# Fitting a minibinder to a Burkholderia phospholipase D-like protein

Helices and loops displaying aromatic rings, aliphatic side chains and polar backbone pose a chemical problem: how can a binder cover the greasy surface without stranding hydrogen-bonding groups? Such a site lies on this target, a phospholipase D-like domain-containing protein from Burkholderia.

Target sequence: MLHEFDRAQHDILVINPYLILVPALREVLERKQREGVRVSLVSASLASTAQEFPAVGRAYADQLPGLVNAGIEVREYHDRENRMMHAKLVRIDGHRYYLGSYNFDPLSAHANTENGLWMDIPEDGADPLRDSVAFYLSHSSPVAGADGRLLEDPDARCRAAGCGGAWGWVTGLIWGYL

Starting binder, with 72 residues and three helices: SKEEILKKFKKLFKEAIEIAKSSDVENSILIRALFIFDIVVGGNLNNPKVLKLLEKEVEKLEKLIEKYKKER

Predicted complex (target, then binder):
């Protein structure tokens, strides 16, 4: 997988409901951003994630300052009531796709990260994922403003969403250098 | 017992973190471990239904970690 990110020349789009980057992946994405590749990440909203999974929500929120400081665009999908983000995909250079599977329960059989498919869409061919990608992008909002600064403090967001206080302390101690 | 389950999870959580630090794939083992952590910290472990859920999820995490190690 990291080899495919390393080969990106123009853009990388990651759509994942639980956007928590392992150190190796974060390093590659930040490096590609520095090299001029446009990196965009779309996650489920902090509010919906933290409501059910405060530790997951906190881990996501703690990444935001570093990602935004690296120039990476992070967007949050507009969750509507019980509708959850069902996509787990990567698009590289507009035509190279990774499709992973998941269900609405993050503890299901979809916990196997090795179960996915890489495929390449010809430039003039039909792209069956185009509408899905456009939907997630058009129904998401960036976490940072045009000035490149976070619109809201992640700690304040977590306090409002239920991942504040002790959650920040406990998850920070567990991760150390996440 | 509750004590045994928590000891087992503590070990598995450390393994999940180490896998996350060394893995080059999407991090579903880590996310599952964090979900179980949420049950441990935020759940009422005196409730038998919550304790049974915890047992089940700890077993799933253990199997997932074992599968990961075998494929390496």
């Amino acid at each position: 997988m990291l080899h495919e990110f390393d080969r990106a020349q123009h853009d990388i789009l990651v759509i994942n409901p639980y956007l928590i980057l392992v150190p190796a992946l974060r390093e590659v994405l930040e490096r590609k951003q520095r090299e001029g590749v446009r990196v965009s990440l779309v996650s489920a909203s902090l509010a919906s994630t933290a409501q059910e999974f405060p530790a997951v929500g906190r881990a996501y929120a703690d990444q935001l300052p570093g990602l935004v400081n690296a120039g990476i665009e992070v967007r949050e999908y507009h969750d509507r009531e019980n509708r959850m983000m069902h996509a787990k995909l990567v698009r590289i250079d507009g035509h190279r796709y990774y499709l992973g599977s998941y269900n609405f329960d993050p503890l299901s059989a979809h916990a196997n990260t090795e179960n996915g498919l890489w495929m390449d869409i010809p430039e003039d061919g039909a792209d069956p994922l185009r509408d899905s990608v456009a939907f997630y992008l058009s129904h998401s909002s960036p976490v940072a403003g045009a000035d490149g600064r976070l619109l809201e403090d992640p700690d304040a967001r977590c306090r409002a969403a239920g991942c504040g206080g002790a959650w920040g302390w406990v998850t920070g101690l567990i991760w150390g250098y996440l | 017992s509750k004590e045994e389950i928590l000891k087992k999870f503590k070990k598995l959580f450390k393994e999940a973190i180490e896998i996350a630090k060394s893995s080059d794939v999407e991090n579903s083992i880590l996310i599952r471990a964090l979900f179980i952590f949420d049950i441990v910290v935020g759940g009422n472990l005196n409730n038998p239904k919550v304790l049974k859920l915890l047992e089940k999820e700890v077993e799933k995490l253990e199997k997932l970690i074992e599968k990961y190690k075998k494929e390496r």

All structures and binding effects here come from computation rather than experiment. Each design modifies the template, meaning the best binder so far. Substitutions are always in the binder.

## Helix 2 and its neighbours

Binder D38 lies against target F53, P54, A55 and W167 and hydrogen-bonds to the A55 backbone. What does D38S do? Predicted binding is weaker, and the binder cannot be placed reliably. This starting arrangement may depend on aspartate's broader contact.

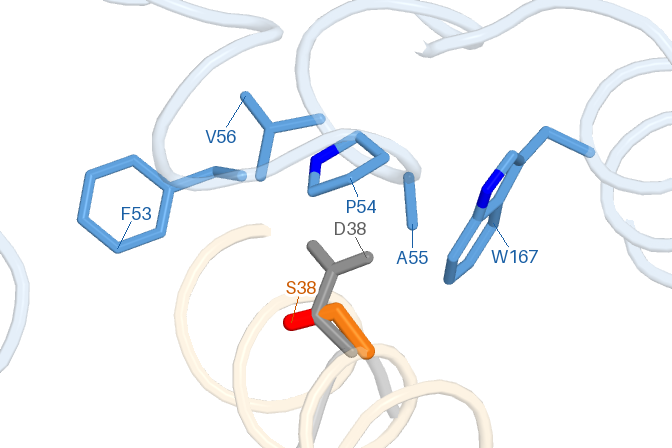
D38S overlaid on the template pose, with the old side chain gray, the new orange, and target residues including F53 and A55 blue. These views use one predicted model apiece and draw its polar contacts as dashes; some don't hold up in repeat predictions, and the text doesn't count them.

Binder N27 grazes target I20 and V22, while S28 has no steady partner. How do N27V and S28T fare? The pair is predicted to be harmful, leaving the pose uncertain. Two β-branched residues may strain helix 2.

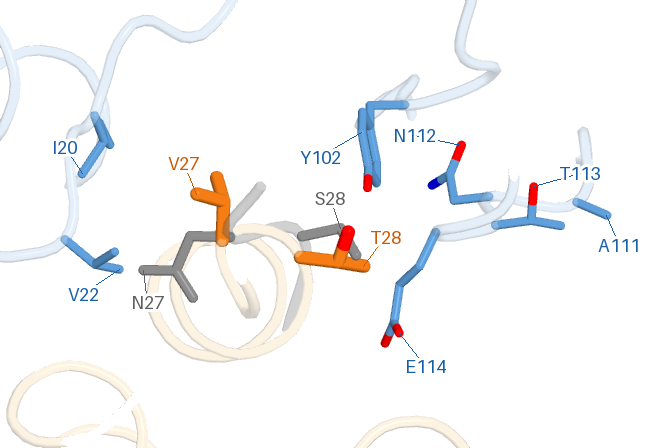
N27V and S28T near target I20, V22 and N112.

What follows from F37W, E57F and L64Y, given that F37 touches target A55 and W167, E57 nothing steadily, and L64 target A111? The design is predicted to bind worse. No dependable placement emerges; perhaps the larger rings crowd the interface.

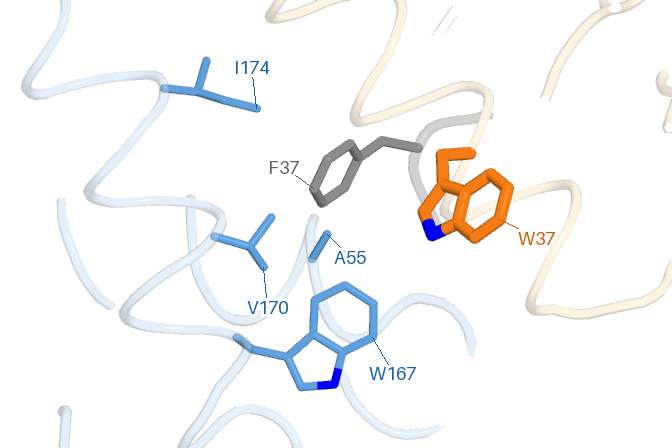
F37W near target A55, W167 and V170.

Binder A20 meets target W175, K21 brushes target P23 and W175, and R32 skims the target loop around P106. Do A20F, K21W and R32I help? They are predicted to diminish binding. With the pose unresolved, excess bulk on helix 1 is only a guess.

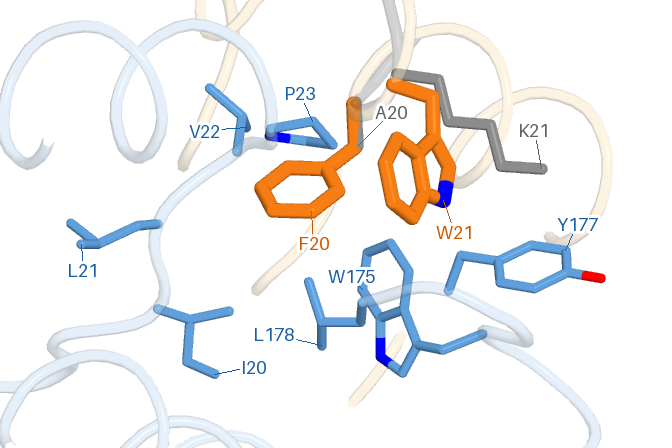
K21W and A20F overlaid on the template pose, near target P23 and W175.

Binder A20 and L30 touch target W175, D24 target L2, and L34 target V56. What about A20F, D24L, L30Q and L34I? Predicted binding is weaker, with no settled pose. Glutamine may spoil a nonpolar contact, though no substitution is isolated. The starting binder remains the template.

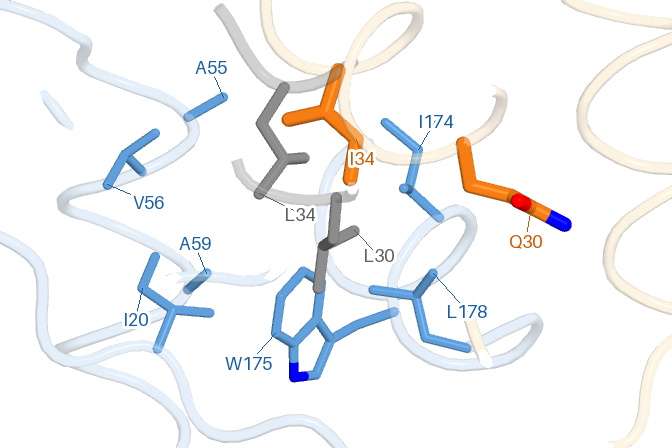
L34I and L30Q near target V56 and W175.

## Around target F53 and the C-terminal helix

Binder I17 touches target I174, F35 touches target F53 and L107, and K56 and E57 lack steady partners. What do I17L, F35M, K56E and E57I do? The design is predicted to bind better and becomes the template.

The pose shifts. L17 meets target Y177 and L178, M35 meets target Y18 and F53, and E56 and I57 remain unengaged. Binder E18 now hydrogen-bonds to target Y177 and K21 reaches target L178, while the contacts of A20 and L30 with target W175, and of L34 with target V56, disappear. Flexible methionine may permit this reseating, but the credit belongs to the group.

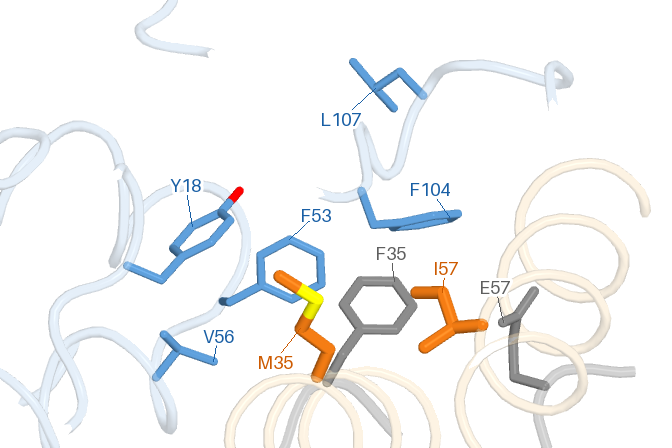
F35M and E57I near target Y18, F53 and L107.

Binder N27 now hydrogen-bonds to the target I20 backbone, and F37 covers target W167 and V170. How do N27S and F37L fare? They are predicted to boost binding and are kept. S27 preserves the bond and L37 retains target W167, while binder D24 leaves target L2. These contacts do not explain the gain.

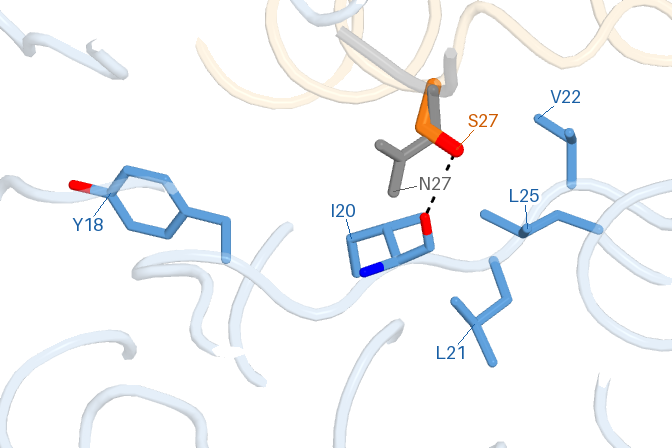
N27S near target I20 and V22.

In this template, D38 touches target F53, P54 and A55 and bonds to the backbone of target A55 and V56. What does D38S do here? Predicted binding is far stronger, and serine is carried forward.

S38 keeps target F53 and the A55 bond, binder L34 gains target A55, and L37 loses target W167. In the shifted pose, serine may satisfy the backbone without the cost of burying a charge. The same substitution was predicted to harm the starting binder, so its value depends on its surroundings.

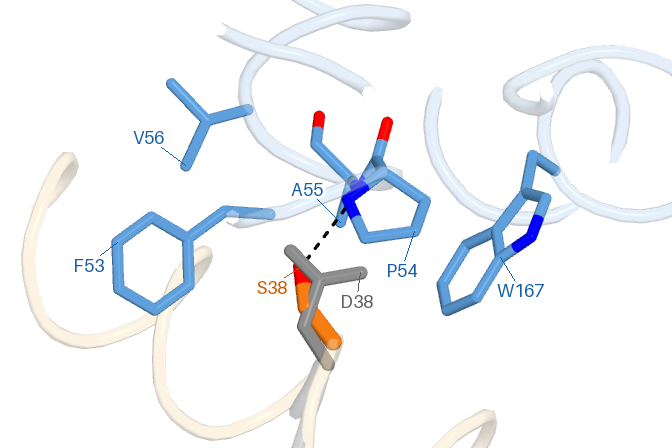
D38S near target F53, A55 and V56.

## Across the binder's helical face

Binder E18 hydrogen-bonds to target Y177, A20 touches target L178, L34 target A55 and V56, and L37 target V170. What comes of E18Q, A20G, L34V and L37R? The design is predicted to bind far worse and has no reliable placement. Glycine may loosen helix 1, while valine shortens a nonpolar contact and arginine brings charge to another.

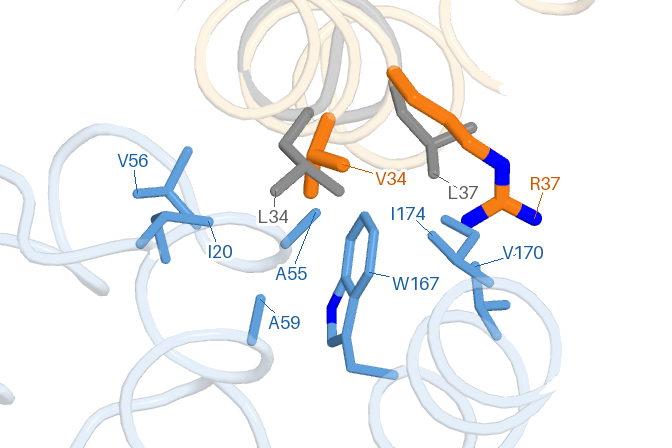
L34V and L37R overlaid on the template pose, near target V56 and V170.

Binder F13 rests on target I174, and S27 bonds to the backbone of target I20 and V22. What about F13A and S27P? Predicted binding is much weaker and the pose indeterminate. Alanine removes a ring and proline cannot donate hydrogen bonds, so either could be responsible.

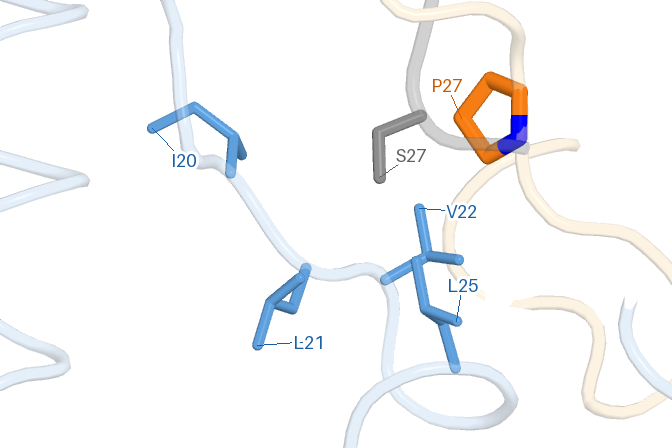
S27P overlaid on the template pose, near target I20 and V22.

Binder I5 has no steady partner, K21 touches target L178, and R32 and K60 skim the region of target N112. Do I5K, K21R, R32V and K60L matter? They are predicted to be harmless, with binding about unchanged, and the template stays.

R21 keeps target L178 and L60 finds target A109, while K5 and V32 are unengaged. Binder L53 gains target P106, but L17, L30 and I39 lose contacts, and E71 nears the like-charged target E114. Gains and losses may cancel.

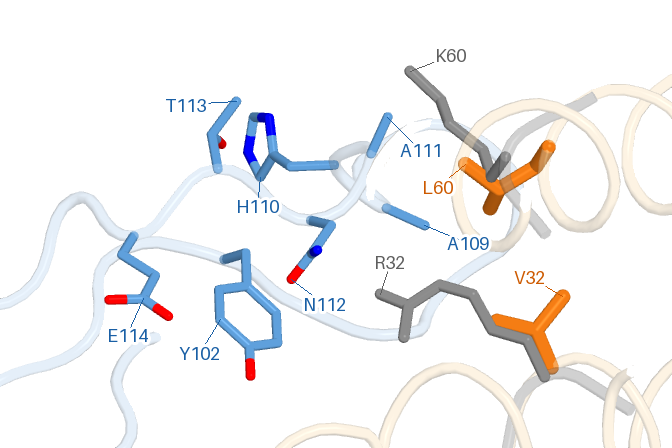
K60L and R32V near target A109 and N112.

Binder E18 bonds to target Y177, S38 bonds to the target A55 backbone, and both S38 and I39 touch target F53. How do E18F, S38M and I39N fare? They are predicted to diminish binding sharply, and no clear pose results. Losing two hydrogen-bonding side chains, or crowding position 38, could explain it.

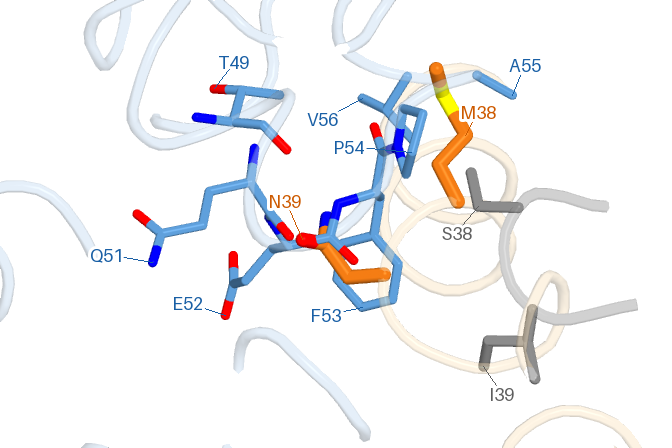
S38M and I39N overlaid on the template pose, near target F53 and A55.

Binder L30 and I31 together cover target Y18, I20 and V22, R32 grazes target Y102, A111 and N112, and I39 meets target F53. What do L30R, I31A, R32N and I39K do? Predicted binding is far weaker, without a trustworthy pose. Trading nonpolar bulk for charges and a methyl group probably undermines helix 2's packing.

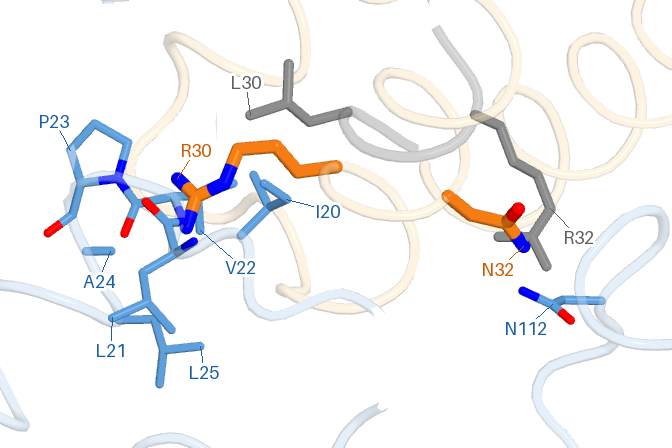
L30R and R32N overlaid on the template pose, near target I20, V22 and N112.

Binder A20 touches target L178, E26 forms a salt bridge with target K88, and S38 and I39 adjoin target F53, with S38 bonded to target A55. What of A20Q, E26N, S38T and I39M? The design is predicted to bind much worse, and its placement is uncertain. Positions 20 and 38 may have little spare room, or the salt bridge may matter.

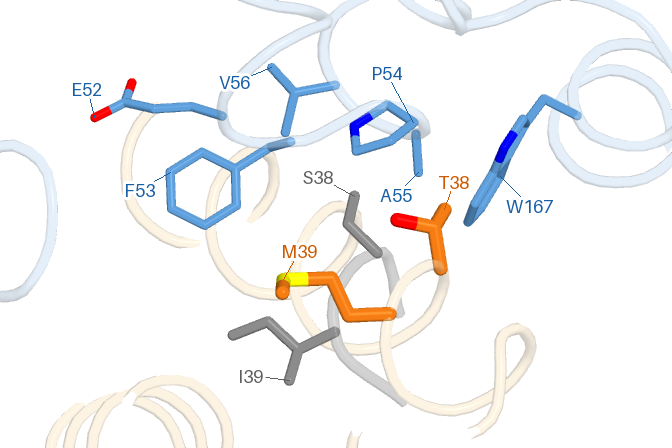
S38T and I39M overlaid on the template pose, near target F53 and A55.

## Helix 3 and the target loops

Binder V41 touches target W167, L53 touches target H110, and K60 brushes target N112. How do V41M, L53K and K60V fare? They are predicted to be helpful and enter the template.

M41 spans target W167 and V170, K53 meets target F53 and forms a salt bridge with target E52, and V60 sits against target A111 and T113. Binder L64 also gains target T113, and K67 bonds to the target E114 backbone. Methionine's reach and a more engaged helix 3 plausibly both contribute.

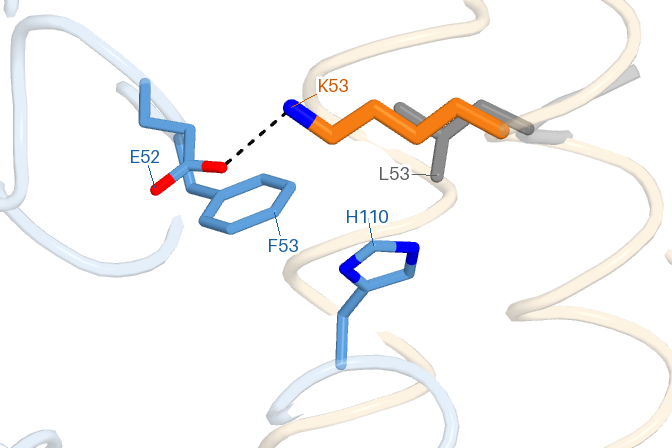
L53K near target E52, F53 and H110.

Binder L17 touches target Y177, K21 target L178, and V60 target A111 and T113, while S27 bonds to the backbone of target I20 and V22. What follows from L17W, K21F, S27I and V60N? Predicted binding is far weaker.

Both new rings reach target I174, and F21 adds target P23 and W175. However, I27 touches target I20 without hydrogen bonds, N60 only grazes target N112, E18 loses target Y177, and A20 loses target L178. Extra aromatic contact apparently cannot repay these losses.

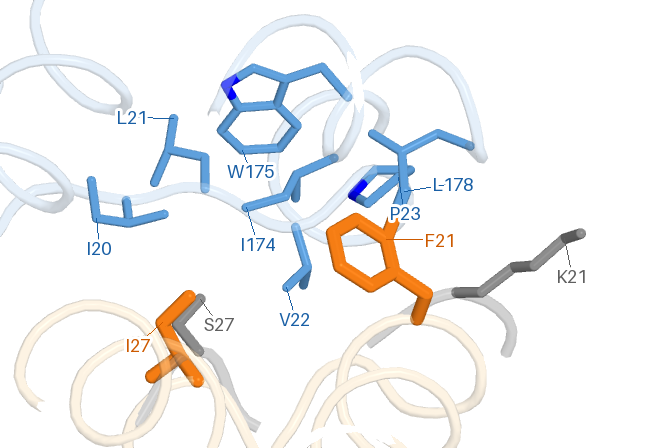
S27I and K21F near target I20, V22 and W175.

Binder I57 lies against target F53 and H110, while V25 and E71 lack steady partners. What do V25G, I57Q and E71S do? The design is predicted to bind better and is kept.

Q57 touches target L107 and bonds to its backbone, G25 skims target residues including V22, and S71 stays free. Binder R32 gains a bond to the target P106 backbone. These bonds may outweigh the contacts lost by binder D24, S28 and I39 with target L2, E114 and F53, respectively.

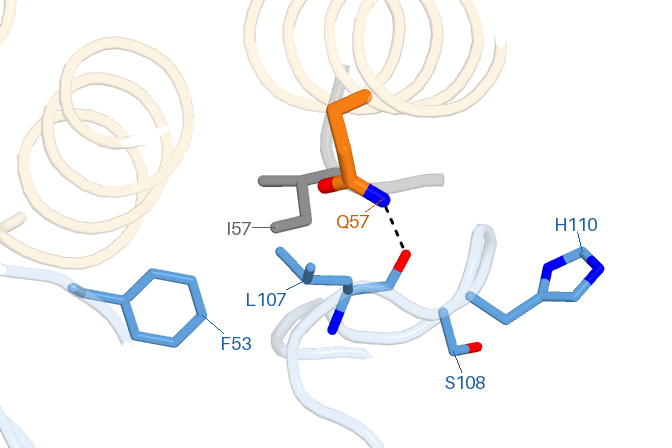
I57Q near target F53, L107 and H110.

## The whole interface

This last design is the best overall and is predicted to bind far better than the start, in a confidently modelled pose. It carries I17L, V25G, N27S, F35M, F37L, D38S, V41M, L53K, K56E, E57Q, K60V and E71S.

Final sequence: SKEEILKKFKKLFKEALEIAKSSDGESSILIRALMILSIVMGGNLNNPKVLKKLEEQVEVLEKLIEKYKKSR

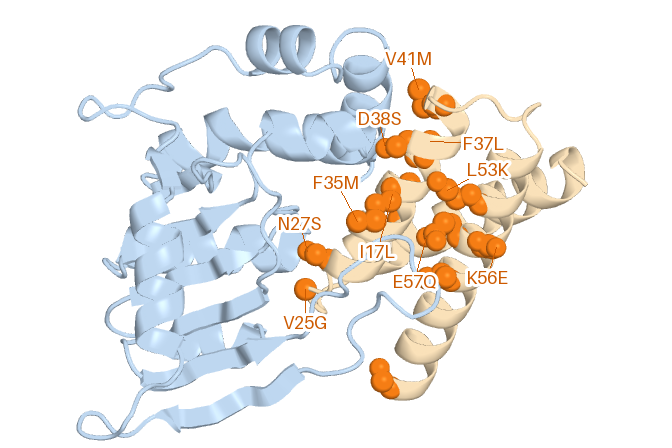
The final complex, with the target pale blue, the binder pale orange, and side chains differing from the start as orange spheres.

The predictions favor an aliphatic face on helix 2: L30 and I31 against target Y18, I20 and V22; L34, M35 and L37 around target F53, A55 and V56; and M41 against target W167 and V170. Small hydroxyl side chains at binder positions 27 and 38 tie this face to the target backbone. Only serine 38 was tested alone, and its predicted benefit appeared only in the reseated binder.

On helix 1, the predictions favor nonpolar F13, L17 and A20 against target I174, Y177 and L178, with E18 and K21 supplying hydrogen bonds. On helix 3, they favor polar Q57 beside target L107 and compact V60 against the same loop. Judging from grouped substitutions, they disfavor charge at binder positions 30 and 37, bulk at 20, nonpolar residues at 27, and methionine or threonine in place of serine 38.